The target is an archaeal MPN domain-containing protein, possibly a single domain of it: MSRRKVWGIEREVLEMINQASRRTHPLEFVAAMRAEEGVIYELVLLPGSISSEGSATFPSFNLPIDLSIVGSVHSHPGPSNEPSEADLHLFSSYGSTHIITCVPYDMSSWRCYDRQGRPVELQVV

The starting binder was a nanobody (VHH): QVQLVESGGGLVQPGGSLRLSCAASGFTFSDYTMTWVRQAPGKGPEWIATISSEGETFYADSTKGRFTISRDNAKNTLYLQMTSLKPEDTALYYCARYDTTTTGRRTLTYRGPGTQVTVSS

Co-folded model of the target and the binder:
Amino acid sequence: MSRRKVWGIEREVLEMINQASRRTHPLEFVAAMRAEEGVIYELVLLPGSISSEGSATFPSFNLPIDLSIVGSVHSHPGPSNEPSEADLHLFSSYGSTHIITCVPYDMSSWRCYDRQGRPVELQVV
Amino acid sequence: QVQLVESGGGLVQPGGSLRLSCAASGFTFSDYTMTWVRQAPGKGPEWIATISSEGETFYADSTKGRFTISRDNAKNTLYLQMTSLKPEDTALYYCARYDTTTTGRRTLTYRGPGTQVTVSS
Repeated sequence: MSRRKVWGIEREVLEMINQASRRTHPLEFVAAMRAEEGVIYELVLLPGSISSEGSATFPSFNLPIDLSIVGSVHSHPGPSNEPSEADLHLFSSYGSTHIITCVPYDMSSWRCYDRQGRPVELQVV
Repeated sequence: QVQLVESGGGLVQPGGSLRLSCAASGFTFSDYTMTWVRQAPGKGPEWIATISSEGETFYADSTKGRFTISRDNAKNTLYLQMTSLKPEDTALYYCARYDTTTTGRRTLTYRGPGTQVTVSS
């Protein structure tokens, strides 16, 4: 399995994240991310990751668990993409690469973090 | 030079209404997401509402259903229509332009001096 560091994300994935986040607002959208050759190219819905109150999204992705899953993404219902203490716990426990998006869920709204919650840059491809 | 100037605050009785305005200059207003924030004495800032450059609106739970954010891009003006005002809405209200740092952090670097809203019997 590749240990290639995640360096990029496809624009379409960011667009899907933000669209899903707008549709689930004010509830949080949550998903896993799959990468290949260091580029995040797919969202993977986790069972129970969409709030039962929000049941807003049924993306077309299948949910296999495999080694290409590199981390998580979720949305905040307010204007901050800064991680909470709970977010930091998640980041340290699962994967190497984590994204938070926030109101208004546009291409300037997301931020990427490493396992320690430190901001990292990803190239949009 | 970016400038934001709020107006329309004042003293109002509970249950009343006010319309706040924010006049913007020094930037292309229609390109930016704009927001209202309030701060009561001795408390931290509280996000109220945001309107995207494309007109999509988002509200904090505390004000949802009572406050309406809008913009008039031709007049470079942001608005907050407030209704059903309560004493807990008493605060200094600011408009702000959202910016993003080079590392992706959302910031409210440009904001006005604020307009006072006081809700009292």

The site lay mostly on target loops. Binder Trp47 in the framework, Thr33 in CDR1, and Thr50 and Phe58 in CDR2 covered a largely nonpolar patch around target Val103 and Pro104. CDR3 reached target Pro79 and a polar region containing Asn81, Glu82, Ser108 and Arg111.

Residues are numbered sequentially along each chain, not by an antibody scheme. All structures and all changes in binding were computed, and none was checked by experiment.

## Variant 1: Gly104→Asp

With Gly104→Asp in CDR3, the binder scored about level with the start, which remained the running best. The glycine backbone had hydrogen-bonded to target Asn81. Aspartate only grazed target Arg111, forming no salt bridge despite their opposite charges, and binder Thr103 lost its hydrogen bond to that arginine.

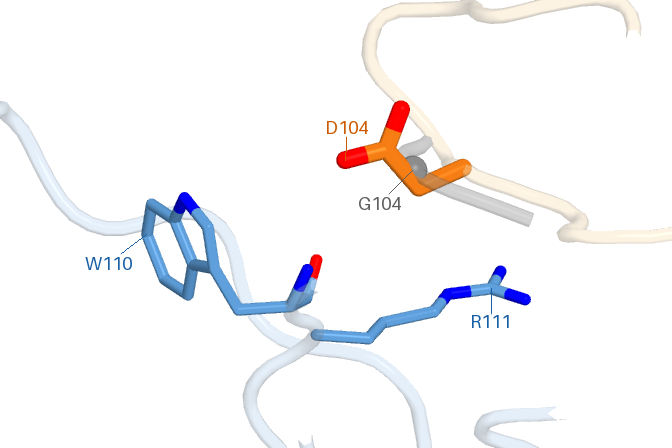
Gly104→Asp, with the old residue in gray, the new one in orange, and target Trp110 and Arg111 in blue. Throughout, dashed lines are the polar contacts of just the one model drawn; some don't hold up in repeat predictions, and the text doesn't count them.

## Variant 2: Tyr98→Ile and Gly104→Glu

The CDR3 edits Tyr98→Ile and Gly104→Glu were predicted to stabilize the complex, and both were carried forward. Isoleucine touched target Pro79 more lightly than tyrosine had, while glutamate exchanged the bond to target Asn81 for a glancing contact with Arg111. That target arginine lost its hydrogen bond to binder Thr103 but no longer sat near binder Arg105. Reduced charge repulsion may have helped, though neither edit could be credited alone.

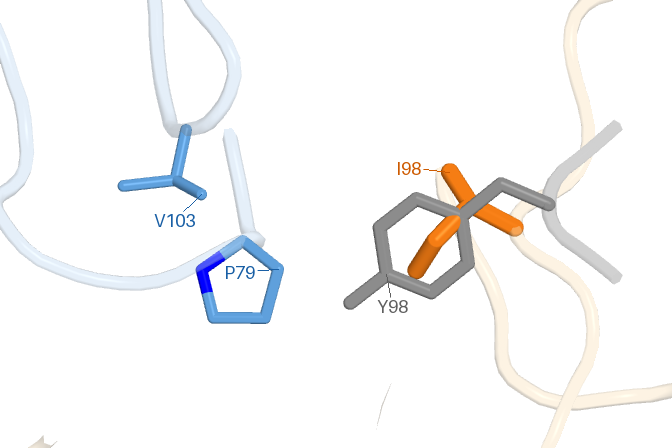
Tyr98→Ile beside target Pro79 and Val103.

## Variant 3: Phe58→Ala and Thr102→Asn

Combining Phe58→Ala in CDR2 with Thr102→Asn in CDR3 scored far below the running best. Phe58 had rested against target His25, Val103, Pro104 and Tyr105, and the Thr102 backbone had hydrogen-bonded to target Arg111. A methyl group cannot fill the space of an aromatic ring, but the variant could not be placed reliably, so that explanation remained an inference.

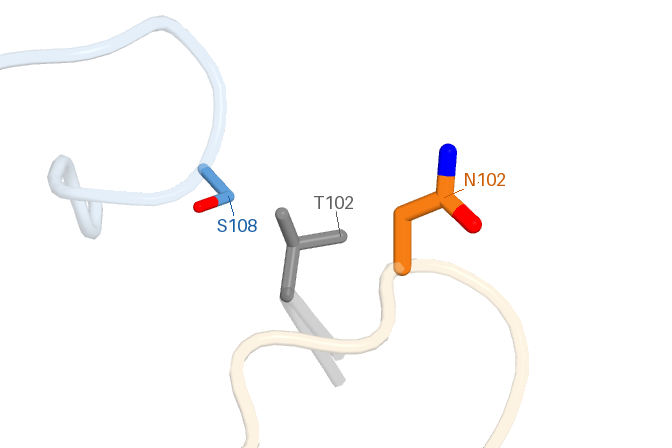
Thr102→Asn near target Ser108, overlaid on the earlier pose.

## Variant 4: Arg105→Lys and Arg106→Pro

Arg105→Lys and Arg106→Pro, both in CDR3, were together predicted to destabilize the complex. Lysine kept the positive charge but lost the salt bridge to target Glu82, merely brushing Arg111. Binder Arg106 had lain against target Asn81, Cys102 and Ser109, hydrogen-bonding to Ser109 and the Val103 backbone. Proline, which cannot donate hydrogen bonds, made no lasting contact.

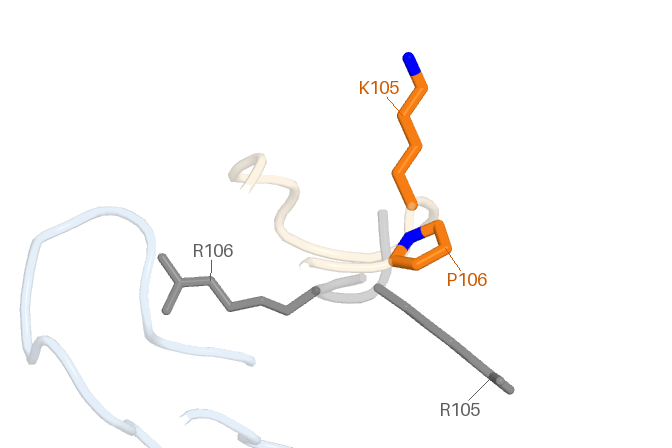
Arg105→Lys and Arg106→Pro, with the old binder overlaid on the new pose and no target residue close enough to draw.

## Variant 5: Thr100→Ser

Thr100→Ser in CDR3 left predicted stability essentially unchanged and was not kept. Both residues only skimmed target Ser108, so threonine's extra methyl group probably contributed little.

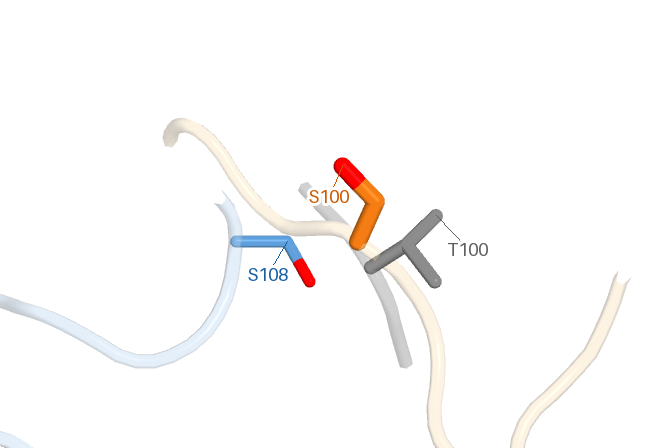
Thr100→Ser next to target Ser108.

## Variant 6: Phe58→Asn and Thr102→Arg

The pair Phe58→Asn and Thr102→Arg was predicted to destabilize the complex greatly, and no trustworthy pose emerged. A small polar amide may have been a poor substitute for the ring against target Val103 and Pro104. The new arginine may also have been repelled by target Arg111.

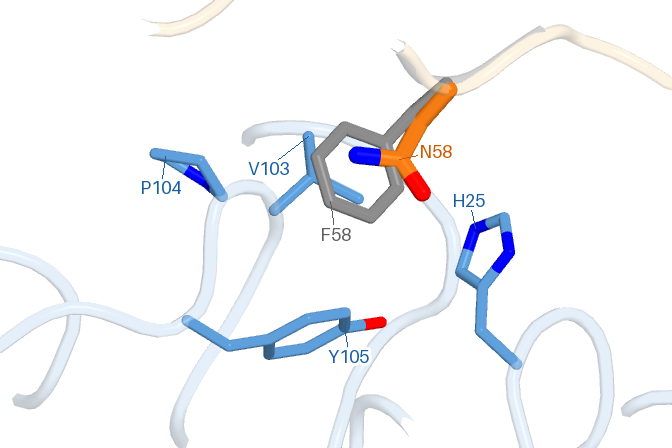
Phe58→Asn on the earlier pose, among target His25, Val103, Pro104 and Tyr105.

## Variant 7: Arg106→Ile

On its own, Arg106→Ile scored far below the running best, with no dependable binding geometry. Isoleucine is shorter than arginine, and its nonpolar side chain cannot hydrogen-bond to target Ser109 or the Val103 backbone. In this version of CDR3, apparently nothing made up for those bonds.

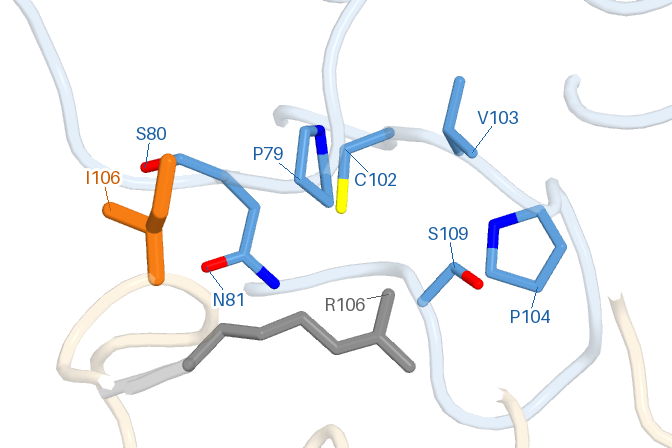
Arg106→Ile on the earlier pose, with target residues including Asn81, Cys102, Val103 and Ser109.

## Variant 8: Thr102→Ser and Arg106→Ile

Thr102→Ser together with Arg106→Ile scored above the running best and replaced it. The binder shifted: Ser102 only grazed target Arg111, losing the backbone bond, and Ile106 lightly touched target Pro79. Binder Arg105 left target Glu82 to lie against Cys102 and hydrogen-bond to the backbones of Pro79 and Val103, partly taking over the former role of binder Arg106.

Only serine distinguished this variant from the previous one. Removing threonine's branch may have let the loop rearrange to accommodate isoleucine, a reminder that an edit's value can depend on its neighbors.

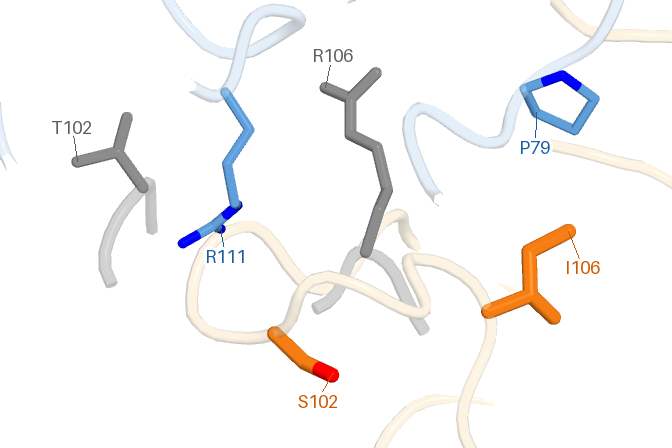
Thr102→Ser and Arg106→Ile with target Pro79 and Arg111, the old binder overlaid on the new pose.

## Variant 9: Glu104→Gly

The reversal Glu104→Gly scored on a par with the running best, so glutamate stayed. A faint contact with target Glu82 gave way to the backbone bond to Asn81. Binder Thr100 and Thr103 gained hydrogen bonds, while Arg105 traded its contacts with target Pro79 and Cys102 for one with Glu82. These gains and losses may have cancelled.

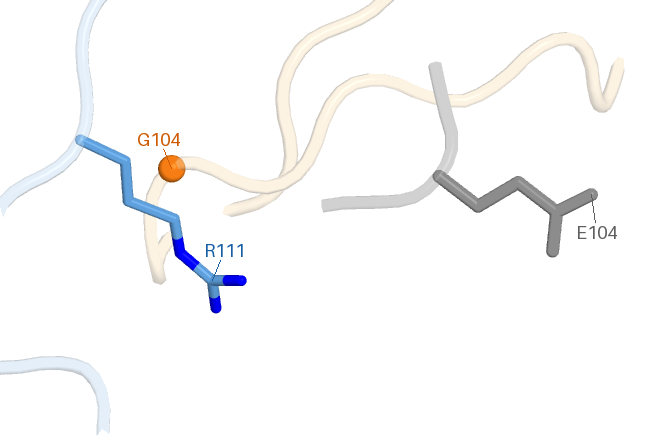
Glu104→Gly near target Arg111, the old binder overlaid on the new pose.

## Variant 10: Thr103→Asp

A large destabilization was predicted for Thr103→Asp in CDR3. Threonine had leaned on target Arg111, where a negative charge might seem welcome, yet the variant found no reliable pose. Target Glu82 and Glu121 were also nearby and may have repelled the aspartate.

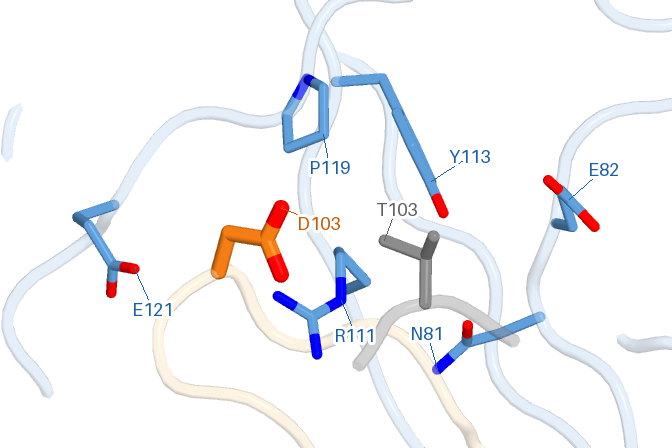
Thr103→Asp on the earlier pose, with target residues including Glu82, Arg111 and Glu121.

## Variant 11: Phe58→His and Thr103→Ile

Carrying Phe58→His and Thr103→Ile, the binder scored far below the running best and could not be positioned with confidence. Histidine offered a smaller, more polar ring to target Val103 and Pro104, while isoleucine removed a hydroxyl beside target Arg111. Either change could have been responsible.

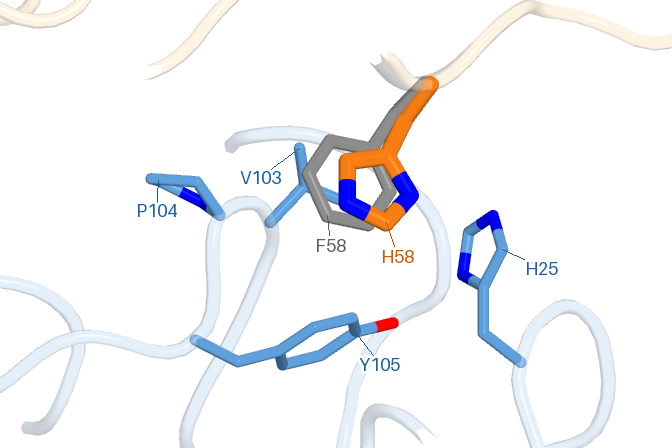
Phe58→His on the earlier pose, facing target His25, Val103, Pro104 and Tyr105.

## Variant 12: Thr103→Trp

Thr103→Trp was predicted to stabilize the complex and became part of the running best. In a shifted pose, the residue left target Arg111, settled against Pro79 and formed a hydrogen bond from its backbone to target Glu82. Binder Thr101 gained hydrogen bonds to target Ser80 and Asn81, although binder Thr100 and Arg105 lost contacts. Aromatic rings pack well against proline, which may have favored this new seating of the loop.

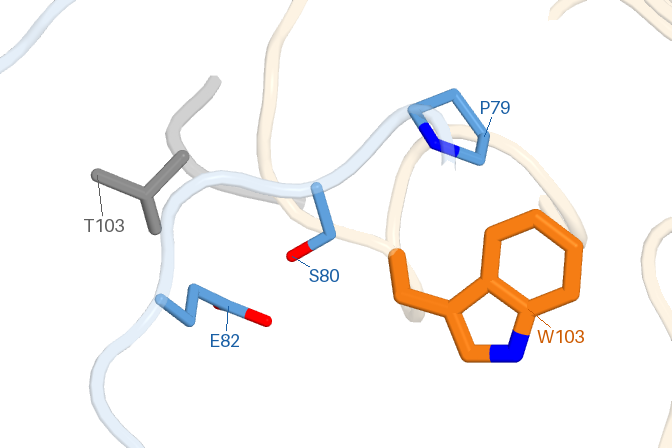
Thr103→Trp with target Pro79, Ser80 and Glu82, the old binder overlaid on the new pose.

## Variant 13: Ser102→Thr and Trp103→Gly

Ser102→Thr with Trp103→Gly scored far below the running best. The pose moved, and binder residue 102 swapped its hydrogen bond to target Glu82 for one to the Met107 backbone, plus contact with Trp110. Glycine only brushed target Trp110 and Arg111, and binder Thr101 lost its hydrogen bonds. The new contacts apparently could not replace those along target Pro79 to Glu82.

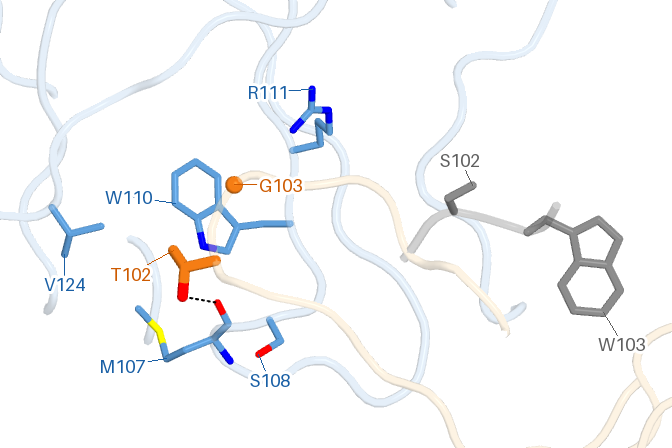
Ser102→Thr and Trp103→Gly near target Met107, Trp110 and Arg111, the old binder overlaid on the new pose.

## Variant 14: Phe58→Val and Thr101→Ala

Phe58→Val and the CDR3 edit Thr101→Ala were predicted to destabilize the complex severely, leaving the pose uncertain. Valine lacks phenylalanine's broad, flat face. Thr101 had nestled against target Asn81, Cys102 and Ser109, and alanine could not supply its side-chain hydrogen bond to Asn81. Both losses plausibly mattered.

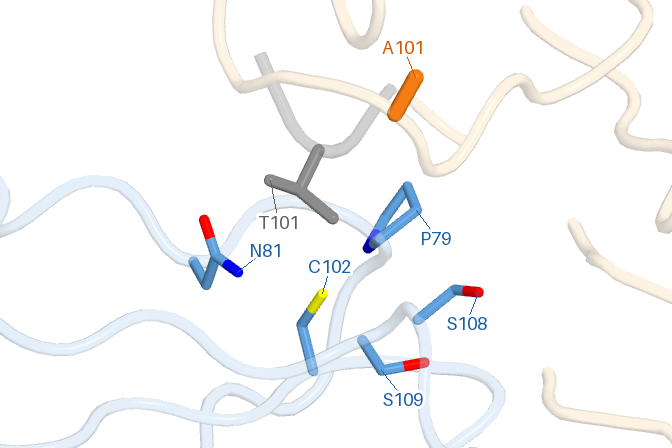
Thr101→Ala on the earlier pose, with target residues including Asn81, Cys102 and Ser109.

## Variant 15: Ile106→Val

Ile106→Val scored far below the running best. Isoleucine had by now been resting against target Pro79, whereas valine, one carbon smaller, held no consistent contact. Binder Trp103 also lost its backbone bond to target Glu82, suggesting that Ile106 helped brace the loop.

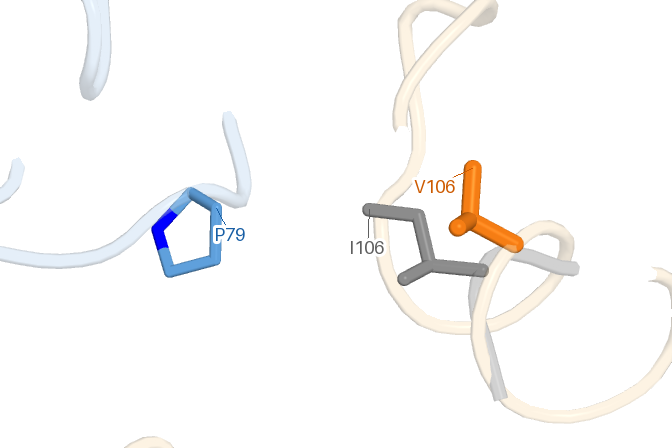
Ile106→Val beside target Pro79.

## Variant 16: Tyr59→Asn and Ile106→Leu

For Tyr59→Asn in CDR2 plus Ile106→Leu, the prediction was a much less stable complex. Binder residue 59 grazed target His25 both before and after, but leucine lost the packing against target Pro79. Its different branching may have fitted poorly, although an effect of Asn59 could not be excluded.

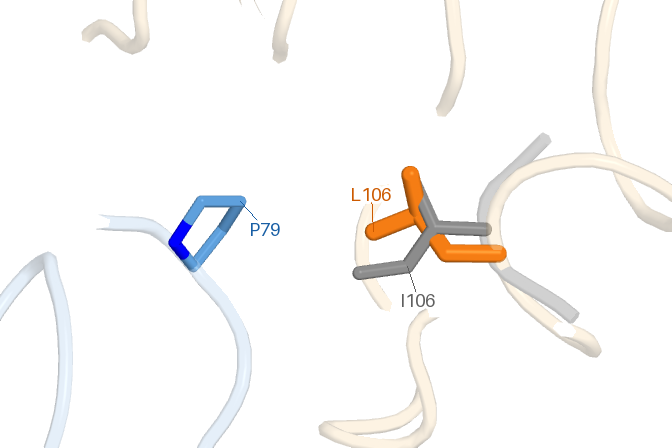
Ile106→Leu beside target Pro79.

## Variant 17: Ser102→Trp and Trp103→Leu

The variant with Ser102→Trp and Trp103→Leu scored far below the running best and yielded no credible pose. A bulky ring replaced the hydroxyl that had bonded to target Glu82, and leucine replaced the ring against target Pro79. Crowding, lost contacts or both may have unseated the loop.

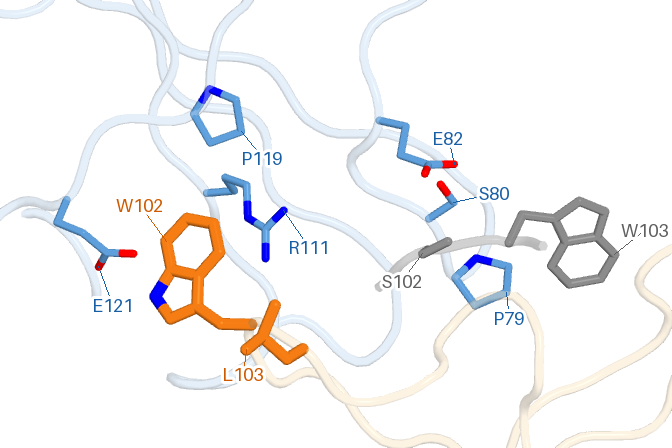
Ser102→Trp and Trp103→Leu on the earlier pose, with target residues including Pro79, Glu82 and Arg111.

## Variant 18: Ser52→Asp and Ser102→Lys

Ser52→Asp in CDR2 and Ser102→Lys were jointly predicted to destabilize the complex sharply, and the binder's placement was unresolved. Ser52 had sat against target Pro104, where burying a charge would probably be costly. Lysine could in principle pair with target Glu82, but may have been too long to replace serine's close hydrogen bond.

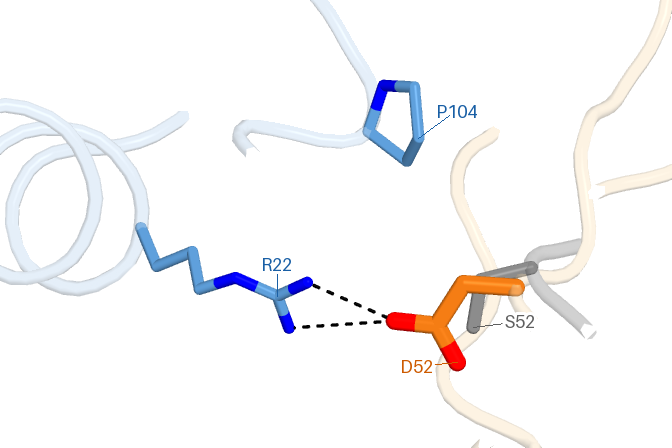
Ser52→Asp with target Arg22 and Pro104.

## The overall best

Variant 12 was the overall best and scored far above the start. It carried Tyr98→Ile, Thr102→Ser, Thr103→Trp, Gly104→Glu and Arg106→Ile, and its interface was predicted with confidence.

Its sequence was: QVQLVESGGGLVQPGGSLRLSCAASGFTFSDYTMTWVRQAPGKGPEWIATISSEGETFYADSTKGRFTISRDNAKNTLYLQMTSLKPEDTALYYCARIDTTSWERITLTYRGPGTQVTVSS

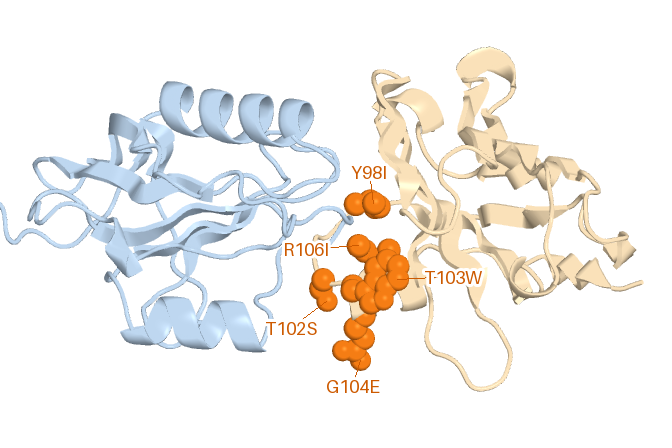
The whole final complex, with the target in pale blue, the binder in pale orange, and side chains that differ from the start as orange spheres.

## What this target wants from a binder

The predictions favored aromatic cover for the target's nonpolar patch, with binder Trp47 over target Pro77 to Pro79 and Val103, and binder Phe58 against target His25 and Val103 to Tyr105. The binder's small Thr33, Thr50 and Ser52 completed that cover, and its Glu56 formed a salt bridge to Arg22 on a target helix.

In CDR3, they favored tryptophan at 103 and isoleucine at 106 against target Pro79, with the small hydroxyl side chains of Thr101 and Ser102 bonding to target Asn81 and Glu82, respectively. Ile106 was favored only alongside Ser102, so the two are best considered together. Binder positions 100 and 104 tolerated the single edits tried.

The predictions argued against aspartate at binder position 103 and against shortening Ile106. Every variant that replaced Phe58 or Trp103, or put a bulky or charged residue at 102, also scored far lower, though each carried a second edit that may have shared the cost.